# Reading the interface of a helical minibinder for a PTS EIIA domain

The starting design is a 63-residue minibinder that lays two helices against its target, a PTS EIIA type-2 domain-containing protein from Verrucomicrobiota.

Target sequence: MKLYHLLTPSHILPELLAVDRWQALNELLDHLVTLGDFSPEWKEEVKESLHLRETMISTGVGGGVAIPHAFSEHIDDVVAVFGRSQQGIDFAAQDSSAVHFIVLFISPRKSYQKHLHALAAIARMFTKMETRDSMLQARDADQLYQLFRQKNVILKCE

Starting binder: MSKKDKFLKKFLKIIQEIADIYDKVEKILKKDNNEKLINKAIEILDQYKDYLIKIYFKKKKKK

The two are predicted to dock like this:
């Protein structure tokens, strides 16, 4: 399975409105609800899970990337959404850098293997400086999507 | 290698190690169709994943 199967153009917000990490989590989660990836009645439960995980230790793992994630048993498989902030957001990242790229995952526990492989695939993709630079220069969601396709990141667990 | 890449690469290594452990545990427990034990293993492994991330990055921040 390819990462771009999770992050179609509709799951890409090319410029987040959020100015802090809590607004960013809410904006991305709202987008998933709008897309119909899960019922709005579960939004607050998922939001609380994301907040609890983020406060334990920041998911700003370095290189301008944050990978917020939580479990939910109200969805059938891993869902993901990507957001970019050109100005950067303070995520209390581990390398003290502003976060420009946020990939949010929600997974049922039965998809834990896919969940782990998605986290690894995102981290691997962003270890390359040229990828980060290209993602900042992309004009819209379609160009961002093409970069996910061109980088051809494979989820090892299918 | 920059400091930014160092944290990303360590995160990646931690996730890969947890995934390898989970692959083995799941294979054993799925043979017996033991869903409750699989779910418990997931909770423990995910807590362990977060613990490893916290310990590594806490040490780096103190420097």
């Amino acid at each position: 399975m390819k990462l771009y199967h999770l992050l179609t153009p509709s799951h890409i917000l090319p410029e987040l409105l959020a100015v802090d990490r809590w607004q960013a989590l809410n904006e991305l989660l709202d987008h998933l609800v709008t897309l119909g990836d899960f019922s709005p009645e579960w939004k607050e439960e998922v939001k609380e899970s994301l907040h609890l995980r983020e406060t334990m230790i920041s998911t700003g793992v370095g290189g301008g990337v944050a990978i917020p994630h939580a479990f939910s048993e109200h969805i059938d498989d891993v869902v993901a959404v990507f957001g970019r902030s050109q100005q950067g957001i303070d995520f209390a990242a581990q390398d003290s850098s502003a976060v420009h790229f946020i990939v949010l995952f929600i997974s049922p526990r039965k998809s834990y293997q896919k969940h782990l492989h998605a986290l690894a695939a995102i981290a691997r993709m962003f270890t390359k400086m040229e990828t980060r630079d290209s993602m900042l220069q992309a004009r819209d969601a379609d160009q961002l999507y093409q970069l996910f396709r061109q980088k051809n990141v494979i989820l090892k667990c299918e | 290698m920059s400091k930014k890449d160092k944290f990303l690469k360590k995160f990646l290594k931690i996730i890969q190690e947890i995934a390898d452990i989970y692959d083995k545990v799941e294979k054993i427990l799925k043979k017996d169709n033991n869903e409750k034990l699989i779910n418990k293993a997931i909770e423990i492994l995910d807590q362990y994943k977060d613990y490893l991330i916290k310990i590594y990055f806490k040490k780096k921040k103190k420097k």

Binder helix 1 rests Leu8, Phe11, Leu12 and Ile15 on a largely nonpolar target surface that includes Val61, Leu116, Ala120 and Ala123. Binder helix 2 runs past the target's Arg109, Tyr112, Phe71, Arg53 and Ile57, mixing nonpolar contacts with hydrogen bonds and salt bridges.

All structures and effects here are computed, and none has been confirmed by experiment. Every change is made in the binder, and each mutant is compared with the baseline, the best design up to that point.

## Mutant 1

What does Leu8Ile/Tyr22Phe/Asp23His/Ile42Met do to binding?

Prediction: The mutant is predicted to bind far more weakly. Ile8 loses leucine's contacts with target Gly62 and Phe126 and the backbone hydrogen bond to Val61, perhaps because a branched β-carbon fits poorly there. His23 gives up the hydrogen bond to target Gln113. Phe22 keeps its neighbors and Met42 adds target Phe71, but no single change can be blamed.

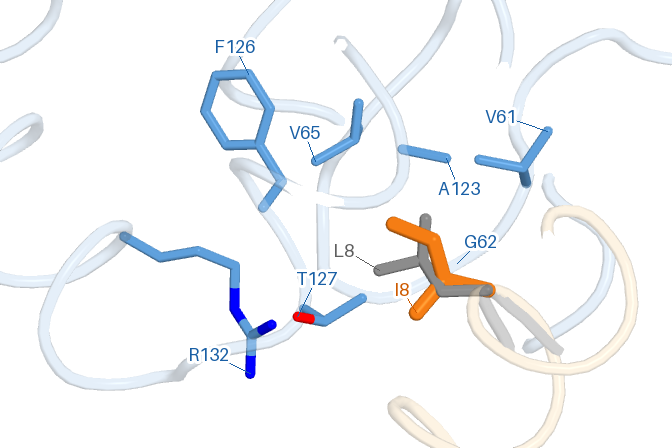
Leu8Ile, with the old side chain gray, the new one orange, and target residues including Val61, Gly62 and Phe126 blue. Each close-up shows one of several predicted models, with close polar atoms joined by dashes; the text goes by what most predictions agree on, which may be fewer bonds.

## Mutant 2

How does Ile15Leu/Asp46Ser fare?

Prediction: It is expected to reduce affinity sharply, and no reliable binding position emerges. In the baseline, Ile15 meets target Leu116, Leu119 and Ala120, while Asp46 lies against target Phe71 and hydrogen-bonds to Tyr112. Leucine preserves nonpolar character, whereas serine removes both charge and reach, making Asp46Ser the likelier cause.

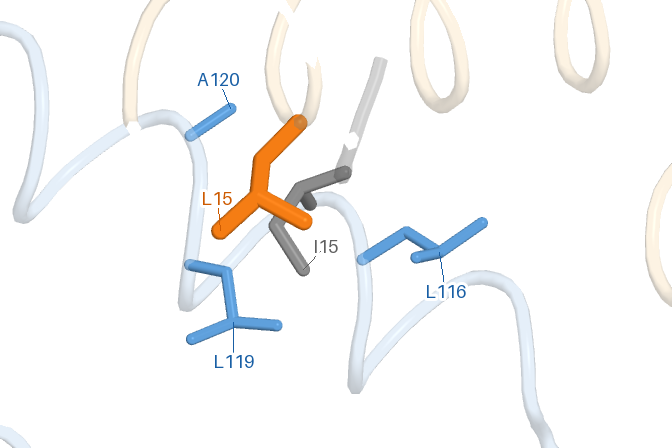
Ile15Leu beside target Leu116, Leu119 and Ala120.

## Mutant 3

What follows from Tyr22Phe/Phe57Arg?

Prediction: Much weaker binding is predicted, with the binder's placement uncertain. Tyr22, which lies against target Tyr112 and Gln113, loses its hydroxyl. Phe57, which covers target Ile57 and Gln94, trades its ring for a charged chain. Either could matter, though Tyr22Phe also appears in mutant 1.

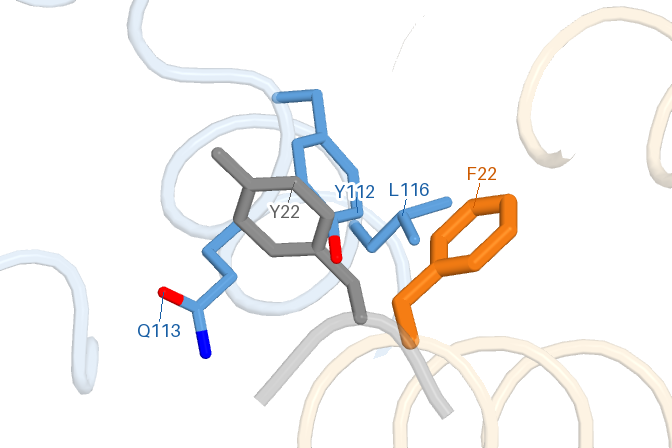
Tyr22Phe near target Tyr112, Gln113 and Leu116.

## Mutant 4

What is the effect of Phe7Leu/Leu8Phe/Ile15Pro/Tyr22Leu?

Prediction: These changes are expected to reduce affinity greatly and leave no dependable model of the complex. All lie on the binding face of helix 1. Proline probably disrupts the helix, and Phe8 may crowd the space between target Val61 and Phe126. The leucines remove rings that touched target Gln94 and Asp95 (position 7) and Tyr112 and Gln113 (position 22).

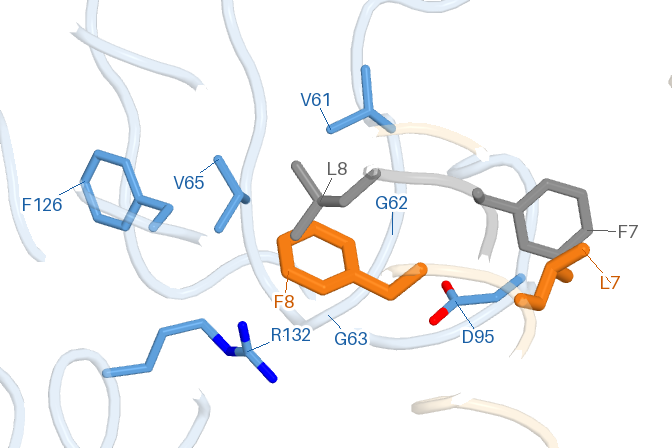
Leu8Phe and Phe7Leu near target Val61, Asp95 and Phe126.

## Mutant 5

How does Phe7Tyr/Leu12Ile/Leu45Phe/Phe57Arg compare with the baseline?

Prediction: Affinity is expected to stay about the same. Tyr7 keeps target Gln94 and Asp95, Ile12 loses target Ala120, and Phe45 reaches target Tyr112. Arg57 retains phenylalanine's contacts and adds a hydrogen bond to the backbone of target Ala92. Arginine can therefore fit here, which shifts suspicion in mutant 3 toward Tyr22Phe.

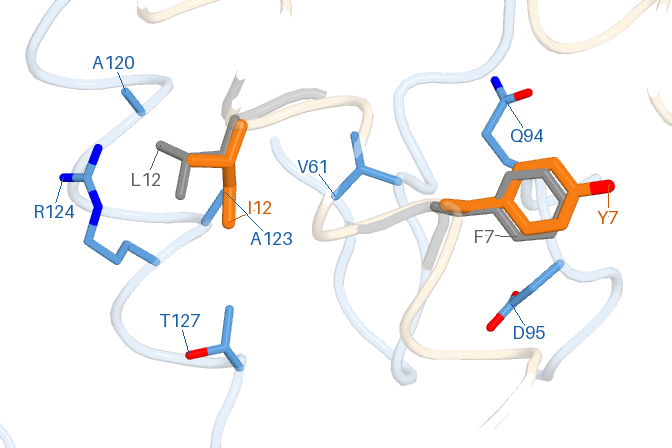
Leu12Ile and Phe7Tyr with target Gln94, Asp95, Ala123 and Arg124.

## Mutant 6

What happens with Lys4Ser/Leu12Ala/Gln16Glu/Ile42Val?

Prediction: The mutant is predicted to bind more tightly, and all four changes enter the baseline. Ser4 hydrogen-bonds to target Asp95, which lysine only leaned against. Glu16 forms a salt bridge with target Arg124, which glutamine hardly reached, and the smaller Ala12 may leave room for that pairing. Val42 adds target Phe71 while keeping Arg109 and Tyr112. The credit belongs to the set as a whole.

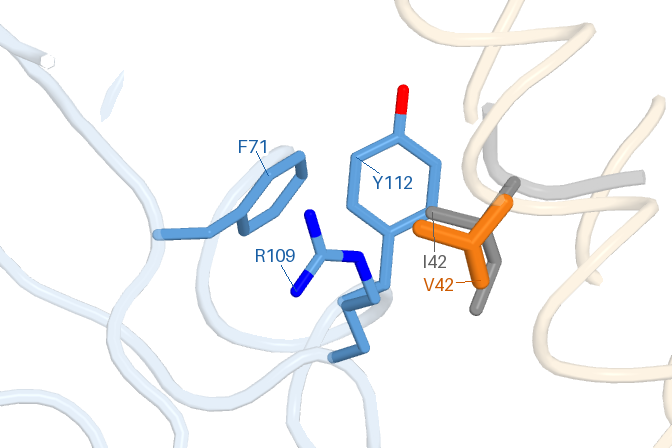
Ile42Val among target Phe71, Arg109 and Tyr112.

## Mutant 7

Does Phe11Ile/Ile15Leu alter binding?

Prediction: Little change in affinity is predicted, so the baseline stands. Ile11 keeps target Val61 but loses the ring's reach to Ile67 and Ala123. Leu15 shifts from target Leu116 toward Leu119, while binder Ile18 picks up Leu116, possibly compensating. Tolerance of Leu15 here strengthens the case against Asp46Ser in mutant 2.

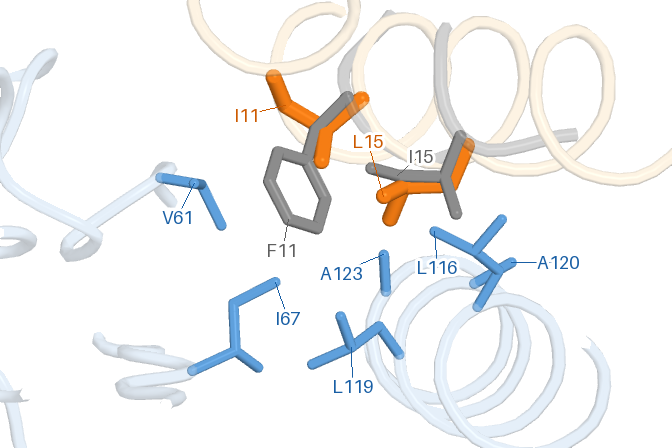
Phe11Ile and Ile15Leu facing target Val61, Ile67, Leu119 and Ala120.

## Mutant 8

What does Asp5Glu/Asp23Arg do?

Prediction: The pair is expected to enhance affinity, and both changes join the baseline. Their own contacts do not explain this: position 5 loses its salt bridge to target Arg132, and position 23 its hydrogen bond to target Gln113. Helix 1 may instead settle better, since Ser4 gains a hydrogen bond to the backbone of target Gly63, Phe7 reaches target Val61, and Ile18 meets target Leu116.

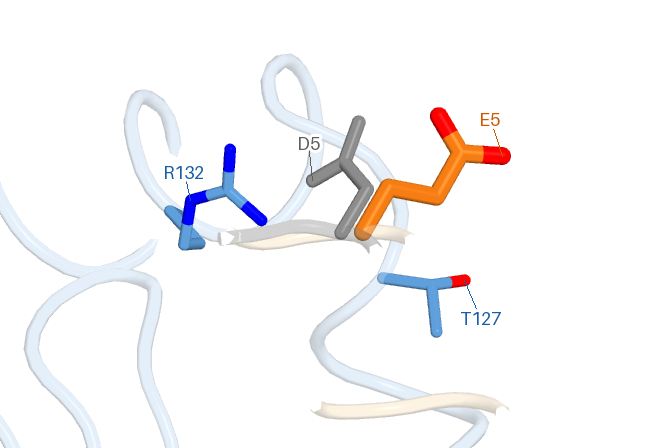
Asp5Glu near target Thr127 and Arg132.

## Mutant 9

How does Glu5Gln/Phe7Leu/Tyr22Trp/Arg23Tyr affect the complex?

Prediction: Predicted affinity is essentially level, and the changes are not kept. Gln5 hydrogen-bonds to the backbone of target Thr127, and the Tyr23 backbone bonds to target Gln113. Trp22 preserves tyrosine's contacts. Leu7, however, no longer reaches target Val61, and Ser4 loses its bond to target Gly63, so gains and losses may cancel.

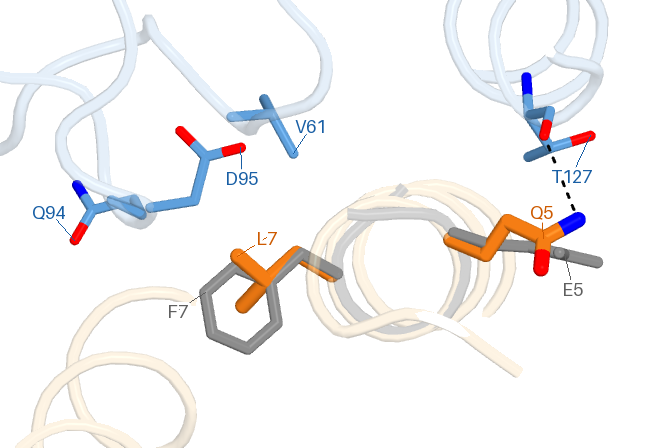
Phe7Leu and Glu5Gln with target Val61, Gln94, Asp95 and Thr127.

## Mutant 10

What comes of Asp46Lys/Asp50Glu?

Prediction: Far weaker binding is predicted, without a settled arrangement of the two proteins. Glu50 keeps the charge that paired Asp50 with target Arg53. Lys46 reverses a charge and puts a long chain where aspartate bonded to target Tyr112, so it is the more plausible cause.

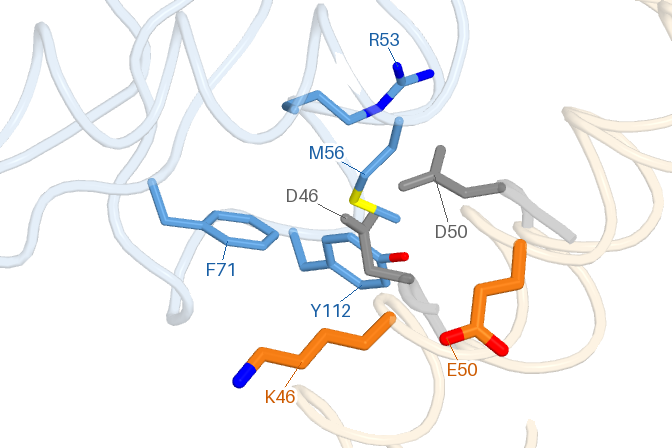
Asp46Lys and Asp50Glu laid onto the earlier design's pose, with target Arg53, Met56, Phe71 and Tyr112.

## Mutant 11

Where does Tyr22His/Glu43Asp leave binding?

Prediction: It is expected to leave affinity much as it is, and the baseline is retained. His22 keeps both tyrosine contacts and hydrogen-bonds to target Gln113. Asp43 forms a salt bridge with target Arg109, which Glu43 only grazes in the baseline. New polar contacts need not bring a net gain, perhaps because they compete with water.

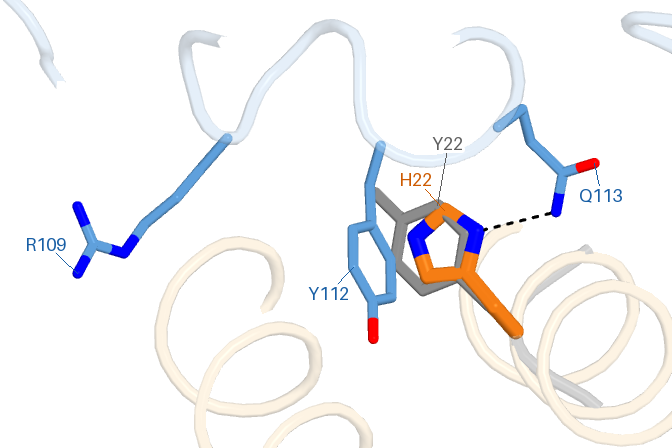
Tyr22His with target Arg109, Tyr112 and Gln113.

## Mutant 12

What is expected of Ala12Trp/Ile18Leu?

Prediction: The mutant is predicted to bind much more weakly and cannot be placed reliably. Ala12 sits close against target Ala120 and Arg124, where leucine and isoleucine also fit but tryptophan is probably too bulky. Reshaping Ile18, which touches target Leu116, may contribute.

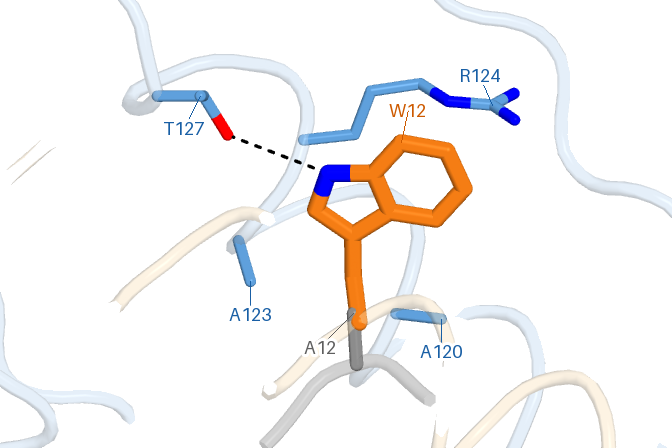
Ala12Trp against target Ala120, Ala123, Arg124 and Thr127.

## Mutant 13

How does Ala12Phe/Asp46Pro perform?

Prediction: This pair is expected to reduce affinity steeply, with no trustworthy bound structure. Phe12 again puts a ring into the space beside target Ala120 and Arg124. Pro46 cannot reproduce aspartate's hydrogen bonding to target Tyr112 and may kink helix 2. Either could be enough.

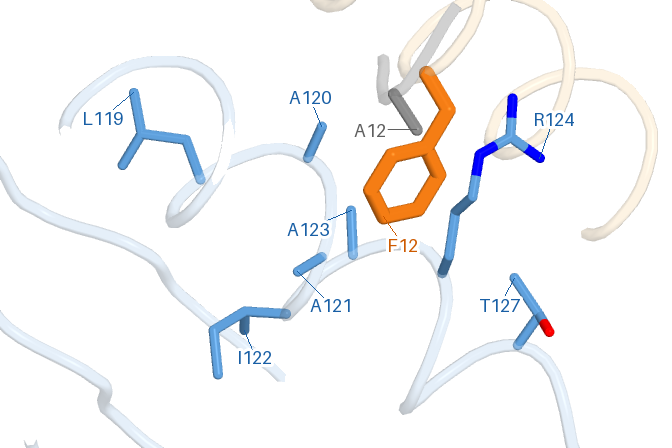
Ala12Phe laid onto the earlier design's pose, beside target Ala120, Ala123 and Arg124.

## Mutant 14

What does Asp50Thr/Lys54Ile bring?

Prediction: No appreciable shift in affinity is predicted, and neither change is kept. Thr50 still touches target Met56 but loses the salt bridge to Arg53, while Ile54 meets target Ile57 as lysine did. The salt bridge seems dispensable, unless the more nonpolar Ile54 offsets its loss.

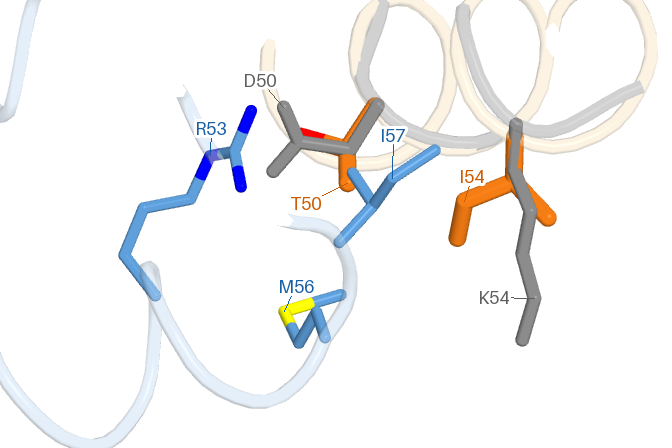
Asp50Thr and Lys54Ile along target Arg53, Met56 and Ile57.

## Mutant 15

What is the outcome of Lys9Tyr/Phe57Asp?

Prediction: Binding is predicted to be far weaker, and the docking becomes unreliable. Lys9 only skims target Arg124 and Thr127, while Phe57 rests on target Gln94. Short, negative aspartate may fail to cover a surface that phenylalanine and arginine both reach, although a bulky Tyr9 could also interfere.

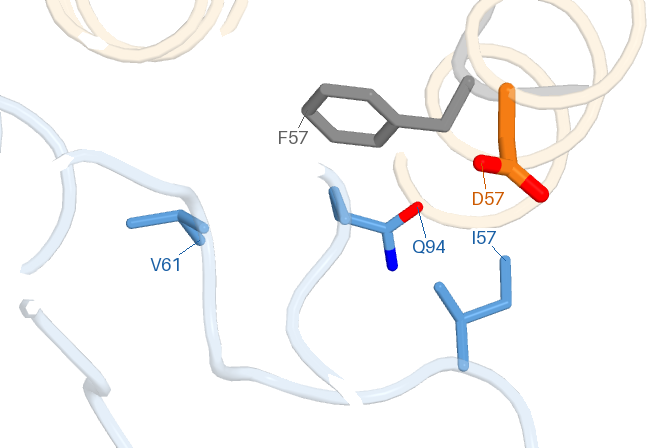
Phe57Asp near target Ile57, Val61 and Gln94.

## Mutant 16

How does Ile15Arg/Tyr22Arg/Leu45Glu/Ile53Gln compare?

Prediction: The set is expected to reduce affinity heavily, and no convincing complex forms. Arg15 brings charge to the nonpolar patch of target Leu116, Leu119 and Ala120, and Arg22 removes the ring beside target Tyr112. Leu45 and Ile53 make little target contact, but polar replacements might loosen the binder's own fold.

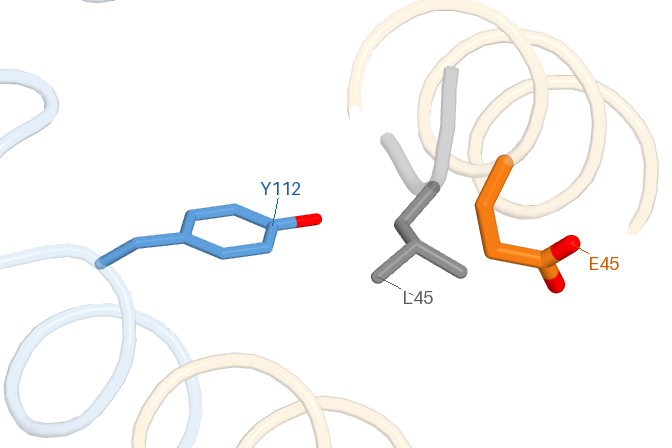
Leu45Glu laid onto the earlier design's pose, near target Tyr112.

## Mutant 17

What results from Ile15Ala/Arg23Lys/Ile53Leu/Lys58Glu?

Prediction: Affinity is expected to be about unchanged, so the baseline holds. Ala15 gives up most of isoleucine's contact, but Phe11 gains target Leu119, Ile18 gains target Tyr112, and Ala19 gains target His117, which may fill the gap. Positions 23, 53 and 58 have little or no target contact before or after.

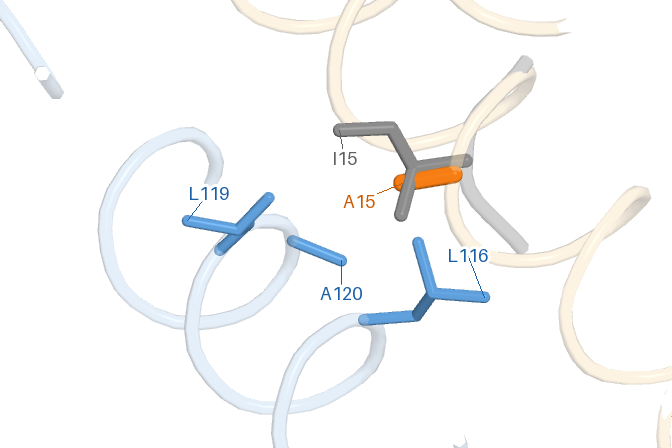
Ile15Ala opposite target Leu116, Leu119 and Ala120.

## The final design

The best design is mutant 8, which carries Lys4Ser/Asp5Glu/Leu12Ala/Gln16Glu/Asp23Arg/Ile42Val. It is predicted to bind far more tightly than the starting design, and its interface is modelled with confidence.

Final binder: MSKSEKFLKKFAKIIEEIADIYRKVEKILKKDNNEKLINKAVEILDQYKDYLIKIYFKKKKKK

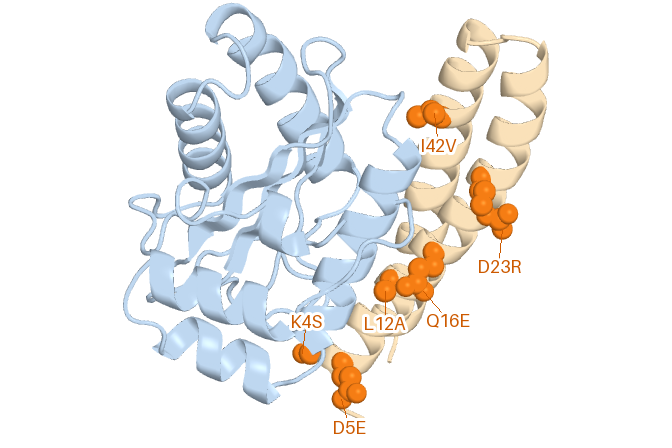
The whole final complex, with the target pale blue, the binder pale orange, and side chains that differ from the start as orange spheres.

## What this target wants from a binder

Because changes always come in groups, preferences at single positions are inferences. On helix 1, the predictions favor a nonpolar face: Leu8 between target Val61 and Phe126, supported by the more adaptable Phe7, Phe11 and Ile15. Position 12 suits alanine or another aliphatic residue. Position 22 suits a ring that can hydrogen-bond, such as tyrosine, histidine or tryptophan. Around this face, the favored polar partners are Ser4 for target Asp95 and Gly63, and Glu16 for target Arg124.

On helix 2, the predictions favor keeping Asp46 against target Tyr112, since every mutant that replaces it is expected to bind far more weakly. Val42 fits among target Phe71, Arg109 and Tyr112, and position 57 suits a large side chain that reaches target Gln94. Salt bridges from positions 5, 43 and 50 appear optional.

The predictions argue against isoleucine or phenylalanine at 8, large rings at 12, arginine at 15, phenylalanine or nonaromatic residues at 22, aspartate at 57, and proline within either helix.